Side-chain substitutions in a minibinder against ATP synthase subunit delta

The target was subunit delta of ATP synthase from Dellaglioa, possibly a single domain of it. The site was a largely helical surface where nonpolar side chains lay among polar and charged ones.

Target sequence: MKLDKATVANRYGEAIFEIAEEQGNIVAFSEELEELRQVFLANPQLSDVLVGAQLNLIEKQGLIKVLLKDASPIIANVIQMVFDYGRMGDMVGIIEEFERLCDVKEKVVHATVTTAIKLDDDQLEKLSAKFAERIGANKIVFNNIIDEKIIGGVVIEANNQIFDGSISSKINKVKRLLANQ

Starting sequence of the 67-residue binder: MTEEQIARLAEEAREAFGERFGEEPSSEVMRLYLRVMVQFSRLRRGGDPTEEELREQVREFLEELER

Predicted structure:
Amino acid sequence: MKLDKATVANRYGEAIFEIAEEQGNIVAFSEELEELRQVFLANPQLSDVLVGAQLNLIEKQGLIKVLLKDASPIIANVIQMVFDYGRMGDMVGIIEEFERLCDVKEKVVHATVTTAIKLDDDQLEKLSAKFAERIGANKIVFNNIIDEKIIGGVVIEANNQIFDGSISSKINKVKRLLANQ
Amino acid sequence: MTEEQIARLAEEAREAFGERFGEEPSSEVMRLYLRVMVQFSRLRRGGDPTEEELREQVREFLEELER
């Protein structure tokens, strides 16, 4: 039976997070797991060759030993377990679920802010503080995207929700009202 | 670190592998091993390894395989 990727990510990510909480090692686990995530993202074929038939077992074991080098004992066990169960294709999703659980525990929200011009660090910090207060978060981490079409104001996307304070949205609303008469 | 440097060092590593074990991974597999080693160096040390640092990592890898 083949579990879907979201289910695997949820179960494995939660298990790793529970171990990290019990050990008091969330920061250390997060740092190691983020490094591993970046390796898989930079080498997109890595998961496929570890799961598939392109490499023989000795070649796969060599690649696993490269991944295990300097890993802490618990993270090494996680890597080995994911490999042994043929779930290396899910490693990125597992790590991302772990990171999501870390953010939830610390009330950190990652958001995209779209503006007509690029915000400097001071402007982003001030917006972060105001938006964090509005939504009950401890911290907002913004990725600023520039879209001159919004004219002014801000559009914030966080937690699959959109908070559209743009001038272009207000103008479009007025245009629709006028067109309907 | 360039792909040309990685390819050259991978061929050195394949030769060393063959001398120790009598067979070696393909060029593509050895280059993948080295790319992963380089990525960890970038993440942990803030930059690419030198060629000598990567050769040392390869030596350690081969010793680990002999166990």

The binder's second and third helices faced a target patch that included Val39, Leu63, Val66 and Leu67, bordered by Glu35, Glu59, Lys69 and Asp70. All structures and effects on binding described here were computed, not measured. Each trial was made on the best design so far and compared with it.

Trial 1 changed the binder's glutamate 23 to tyrosine, at a loop position with no lasting target contact. Predicted affinity rose, and the substitution was kept. Tyr23 hydrogen-bonded to target Asn56 and lay against Glu59, while binder Leu65 gained contact with target Gln61. The ring and its hydroxyl probably extended the interface, and removing a negative charge near Glu59 may also have helped.

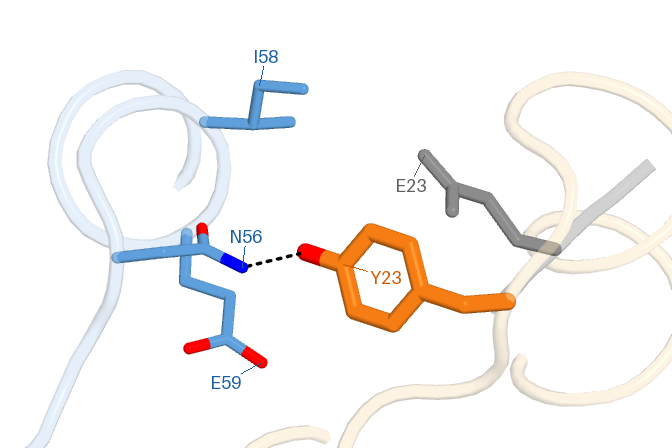
Glutamate 23 to tyrosine near target Asn56, Ile58 and Glu59, with the old side chain gray, the new one orange and target residues blue. Throughout, dashed lines are the polar contacts of just the one model drawn; a bond that most other predictions lack is treated as absent in the text.

Trial 2 changed that tyrosine 23 to tryptophan, replacing the partner of target Asn56 and Glu59. The design ranked lower, so tyrosine stayed. Tryptophan rested against target Ile58 and Glu59 but lacked the hydrogen bond to Asn56, and binder Leu65 lost touch with target Gln61 and Gly62. A well-placed hydroxyl seemed to be worth more here than a larger ring.

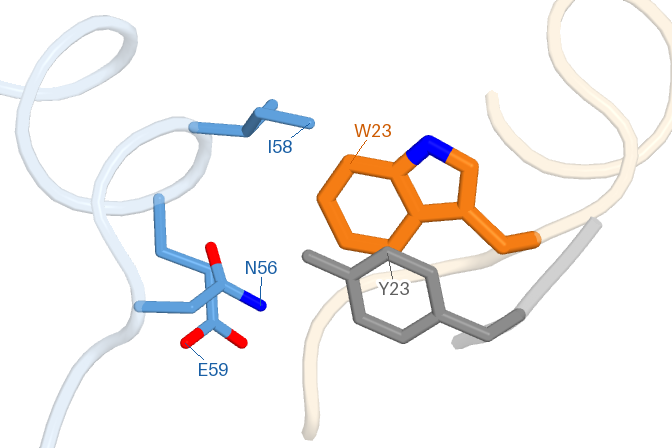
Tyrosine 23 to tryptophan, with target Asn56, Ile58 and Glu59.

Trial 3 changed leucine 32 to tyrosine in the binder's second helix, where leucine touched target Asn43, Gln45 and Leu63. The variant was a far poorer predicted binder and was discarded. Its placement on the target was too uncertain for contacts to be read. Possibly the long, rigid tyrosine did not fit the space that leucine had filled.

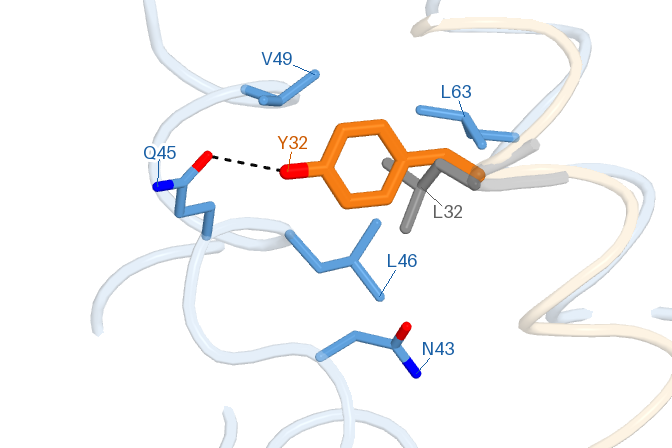
Leucine 32 to tyrosine, with target Asn43, Gln45, Leu46, Val49 and Leu63.

Trial 4 changed the same leucine 32 to threonine, putting a smaller, more polar residue beside target Asn43, Gln45 and Leu63. Predicted affinity fell, and leucine was retained. Threonine only grazed Leu63. With the tyrosine result, this suggested a space suited to a medium-sized nonpolar side chain.

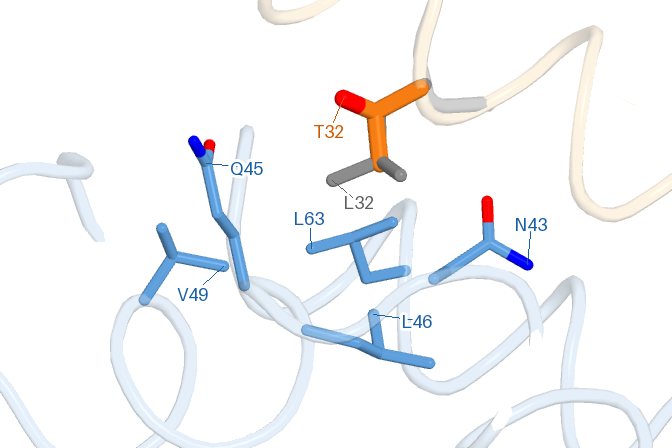
Leucine 32 to threonine, with target Asn43, Gln45, Leu46, Val49 and Leu63.

Trial 5 changed glutamine 39 to threonine in the second helix, where glutamine lay against the target's Val39. The substitution was predicted to stabilize the complex greatly and was carried forward. Threonine kept that contact and added a hydrogen bond to target Asn43. Neighboring contacts shifted too: binder Val36 exchanged target Val39 for Asn43 and Leu46, binder Leu32 left Asn43, and binder Tyr33 gained side-chain packing with Glu59. Threonine's methyl group and hydroxyl probably suited the adjacent nonpolar and polar partners, and its compact shape may have let the helix settle better.

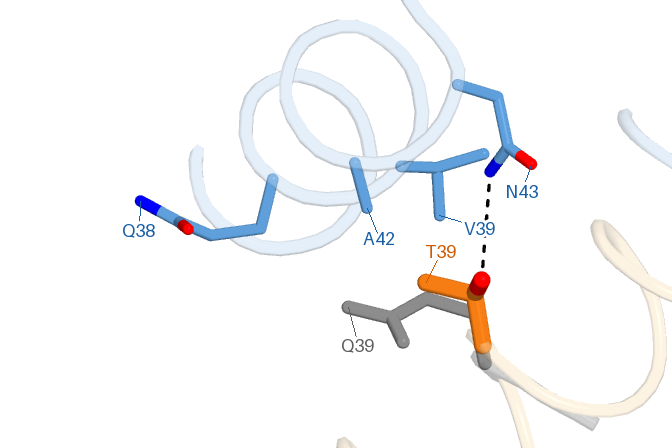
Glutamine 39 to threonine, with target Gln38, Val39, Ala42 and Asn43.

Trial 6 changed arginine 44 to asparagine, also in the second helix. Arginine lay along target Glu35 and formed salt bridges with it and Asp70. Predicted affinity decreased sharply, and the change was dropped. Asparagine scarcely reached either acid, probably being too short, and it had no positive charge to pair with them.

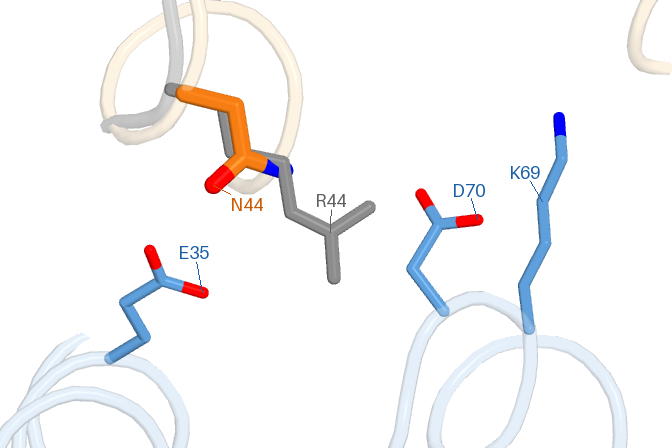
Arginine 44 to asparagine, with target Glu35, Lys69 and Asp70.

Trial 7 combined alanine 13 to glycine in the first helix with arginine 35 to tyrosine in the second. Ala13 had no regular contact with the target, and Arg35 only brushed target Asn43. The pair ranked higher, and both were kept. Gly13 also stayed clear of the target, Tyr35 merely grazed Asn43, and binder Val36 lost its contact with Asn43. The contacts did not explain the gain, and neither substitution could be credited alone.

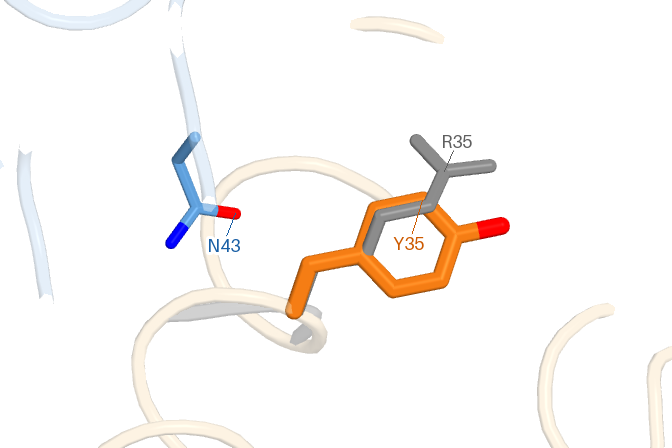
Arginine 35 to tyrosine, with target Asn43.

Trial 8 changed arginine 44 to histidine, again replacing the salt-bridge partner of target Glu35 and Asp70. This was predicted to destabilize the complex, so arginine remained. Histidine touched both acids and hydrogen-bonded to Glu35 but formed no salt bridge, and binder Phe40 lost contact with target Val66. A hydrogen bond from a shorter, mostly neutral side chain apparently could not replace charge pairing.

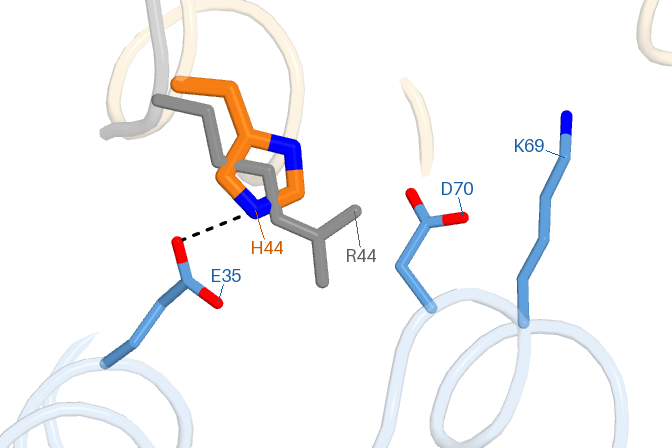
Arginine 44 to histidine, with target Glu35, Lys69 and Asp70.

Trial 9 changed phenylalanine 61 to methionine in the third helix, where the ring rested on target Gly62 and Val66. The result was a better predicted binder and became the best design so far. Methionine touched only Gly62, and binder Phe40 also lost Val66. Elsewhere, however, binder Phe17, Pro25 and Gln57 gained contact with target Ile58, Glu59 and Lys69, respectively. The slimmer, flexible side chain may have allowed a closer fit over the wider surface.

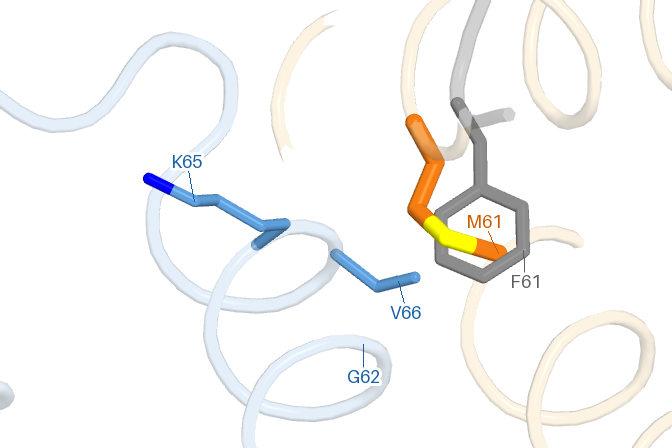
Phenylalanine 61 to methionine, with target Gly62, Lys65 and Val66.

Trial 10 changed arginine 31 to lysine, at a second-helix position without persistent target contact. Predicted affinity was essentially unchanged, and the substitution was not adopted. Lysine likewise stayed away from the target, so exchanging one positive residue for another presumably left the interface alone.

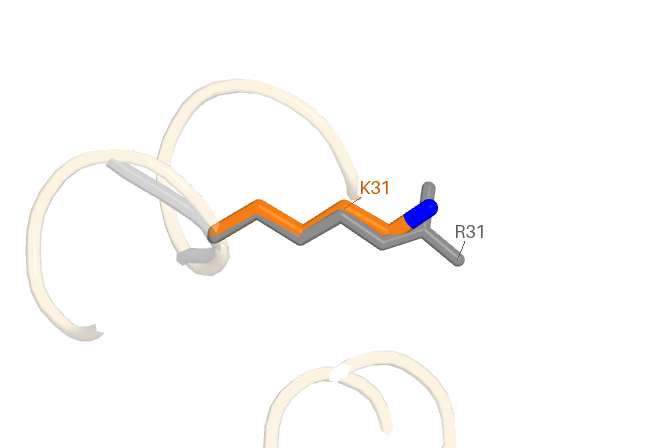
Arginine 31 to lysine, with no target residue near enough to be drawn.

Trial 11 paired phenylalanine 21 to tryptophan with arginine 44 to isoleucine. Phe21, in the first helix, touched target Ile58, while Arg44 bridged target Glu35 and Asp70. The design ranked far lower, and both changes were discarded. Trp21 still met Ile58, but Ile44 only leaned on Asp70. Binder Arg45 formed a new salt bridge with Asp70, while binder Phe40 and Leu65 lost target Glu35 and Ile58, respectively. Losing the charge at position 44 was a likely cause, given the earlier trials, although tryptophan's share could not be separated.

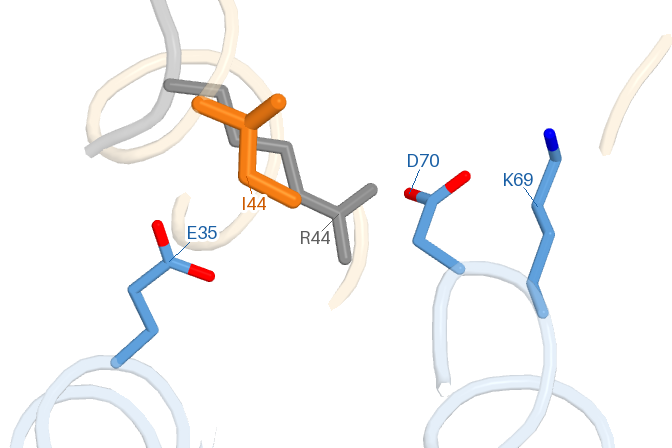
Arginine 44 to isoleucine, with target Glu35, Lys69 and Asp70.

Trial 12 changed tyrosine 35 to arginine, restoring the starting residue where tyrosine skimmed target Asn43. The design ranked about the same, and tyrosine was left in place. Arginine only lightly touched target Asn43 and Gln45. Tyr35 thus appeared dispensable, which pointed indirectly to Gly13 for the gain in trial 7, though glycine was never tested by itself.

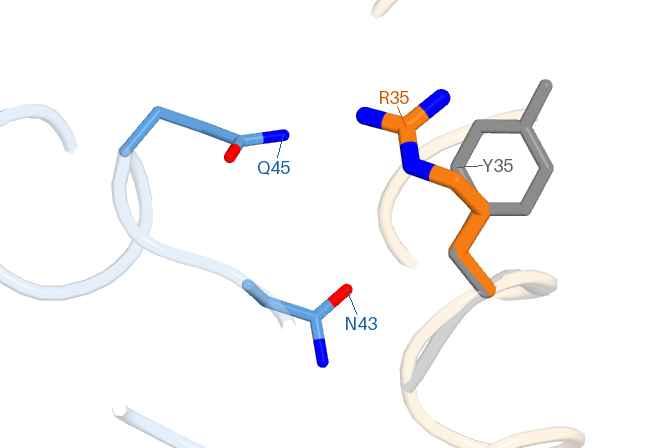
Tyrosine 35 to arginine, with target Asn43 and Gln45.

Trial 13 changed valine 29 to threonine in the second helix, where valine sat against target Leu55 and Glu59. Predicted affinity held steady, and valine stayed. Threonine preserved both contacts, probably because it has nearly the same branched shape, and its hydroxyl brought no evident benefit.

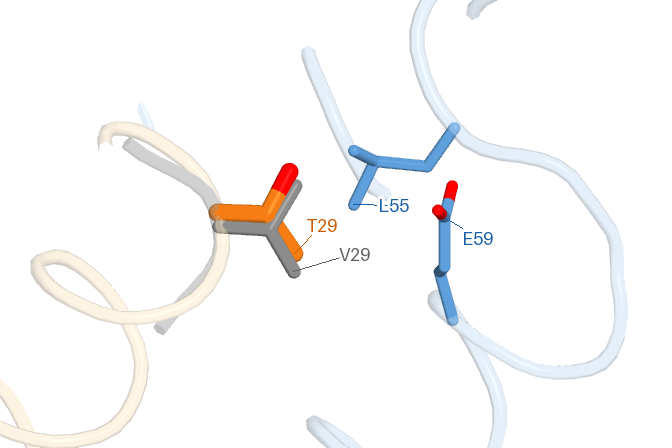
Valine 29 to threonine, with target Leu55 and Glu59.

Trial 14 combined tyrosine 35 to leucine with glutamate 64 to methionine. Tyr35 grazed target Asn43, and Glu64, in the third helix, lay against target Lys65. The variant was a comparable predicted binder, and neither change was kept. Each new residue made the same contact as its predecessor. Binder Arg44 added packing against target Asp70, while binder Phe21 and Gln57 lost target Ile58 and Lys69, respectively. Both positions seemed tolerant, although opposing effects could have canceled.

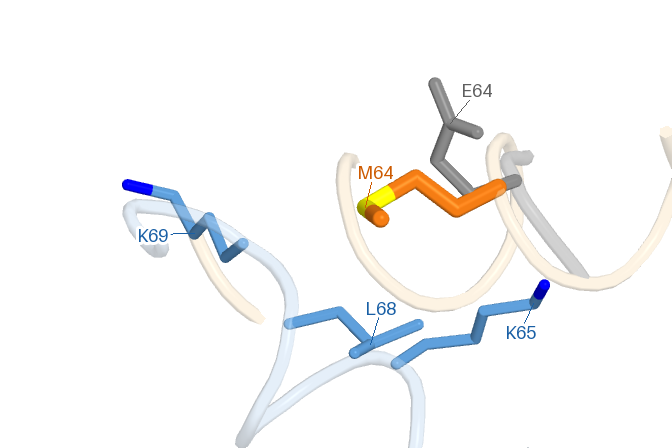
Glutamate 64 to methionine, with target Lys65, Leu68 and Lys69.

Trial 15 changed arginine 44 to lysine, offering target Glu35 and Asp70 a different positive partner. Predicted affinity hardly moved, and arginine was retained. Lysine touched both acids and kept the salt bridge to Glu35, though not to Asp70, and binder Glu60 lost its salt bridge with target Lys69. Length and positive charge, which arginine and lysine share, appeared to be what this position needed.

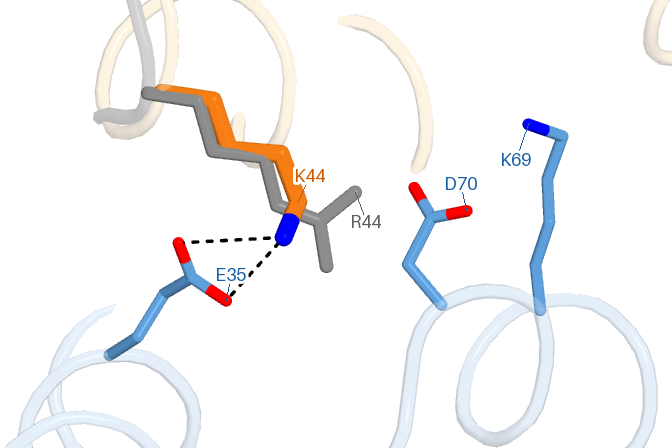
Arginine 44 to lysine, with target Glu35, Lys69 and Asp70.

The best design overall came from trial 9 and carried Gly13, Tyr23, Tyr35, Thr39 and Met61. It was a far better predicted binder than the starting design, and its interface was modelled with confidence.

Final sequence: MTEEQIARLAEEGREAFGERFGYEPSSEVMRLYLYVMVTFSRLRRGGDPTEEELREQVREMLEELER

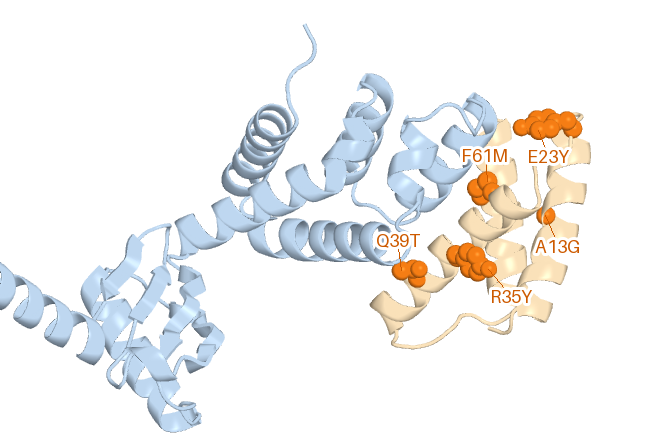
The whole final complex, with the target pale blue, the binder pale orange and side chains that differ from the start as orange spheres.

The predictions favored a nonpolar center with well-placed polar groups around it. Binder Leu32, Tyr33, Val36, Met37 and Phe40 covered target Val39, Leu46, Leu63, Val66 and Leu67. Of these binder positions only 32 was varied, and it preferred leucine to the bulkier tyrosine or the smaller threonine. Around this center, the predictions favored compact threonine at binder position 39 to hydrogen-bond with target Asn43, tyrosine at 23 to reach target Asn56 and Glu59, and flexible methionine at 61 over target Gly62. Binder position 44 called for a long, positive side chain facing target Glu35 and Asp70, while positions 29, 31, 35 and 64 tolerated the changes tried. The choices to avoid, by these predictions, were a shorter, uncharged residue at 44, a marked change of size at 32, and trading the hydroxyl at 23 for a larger ring.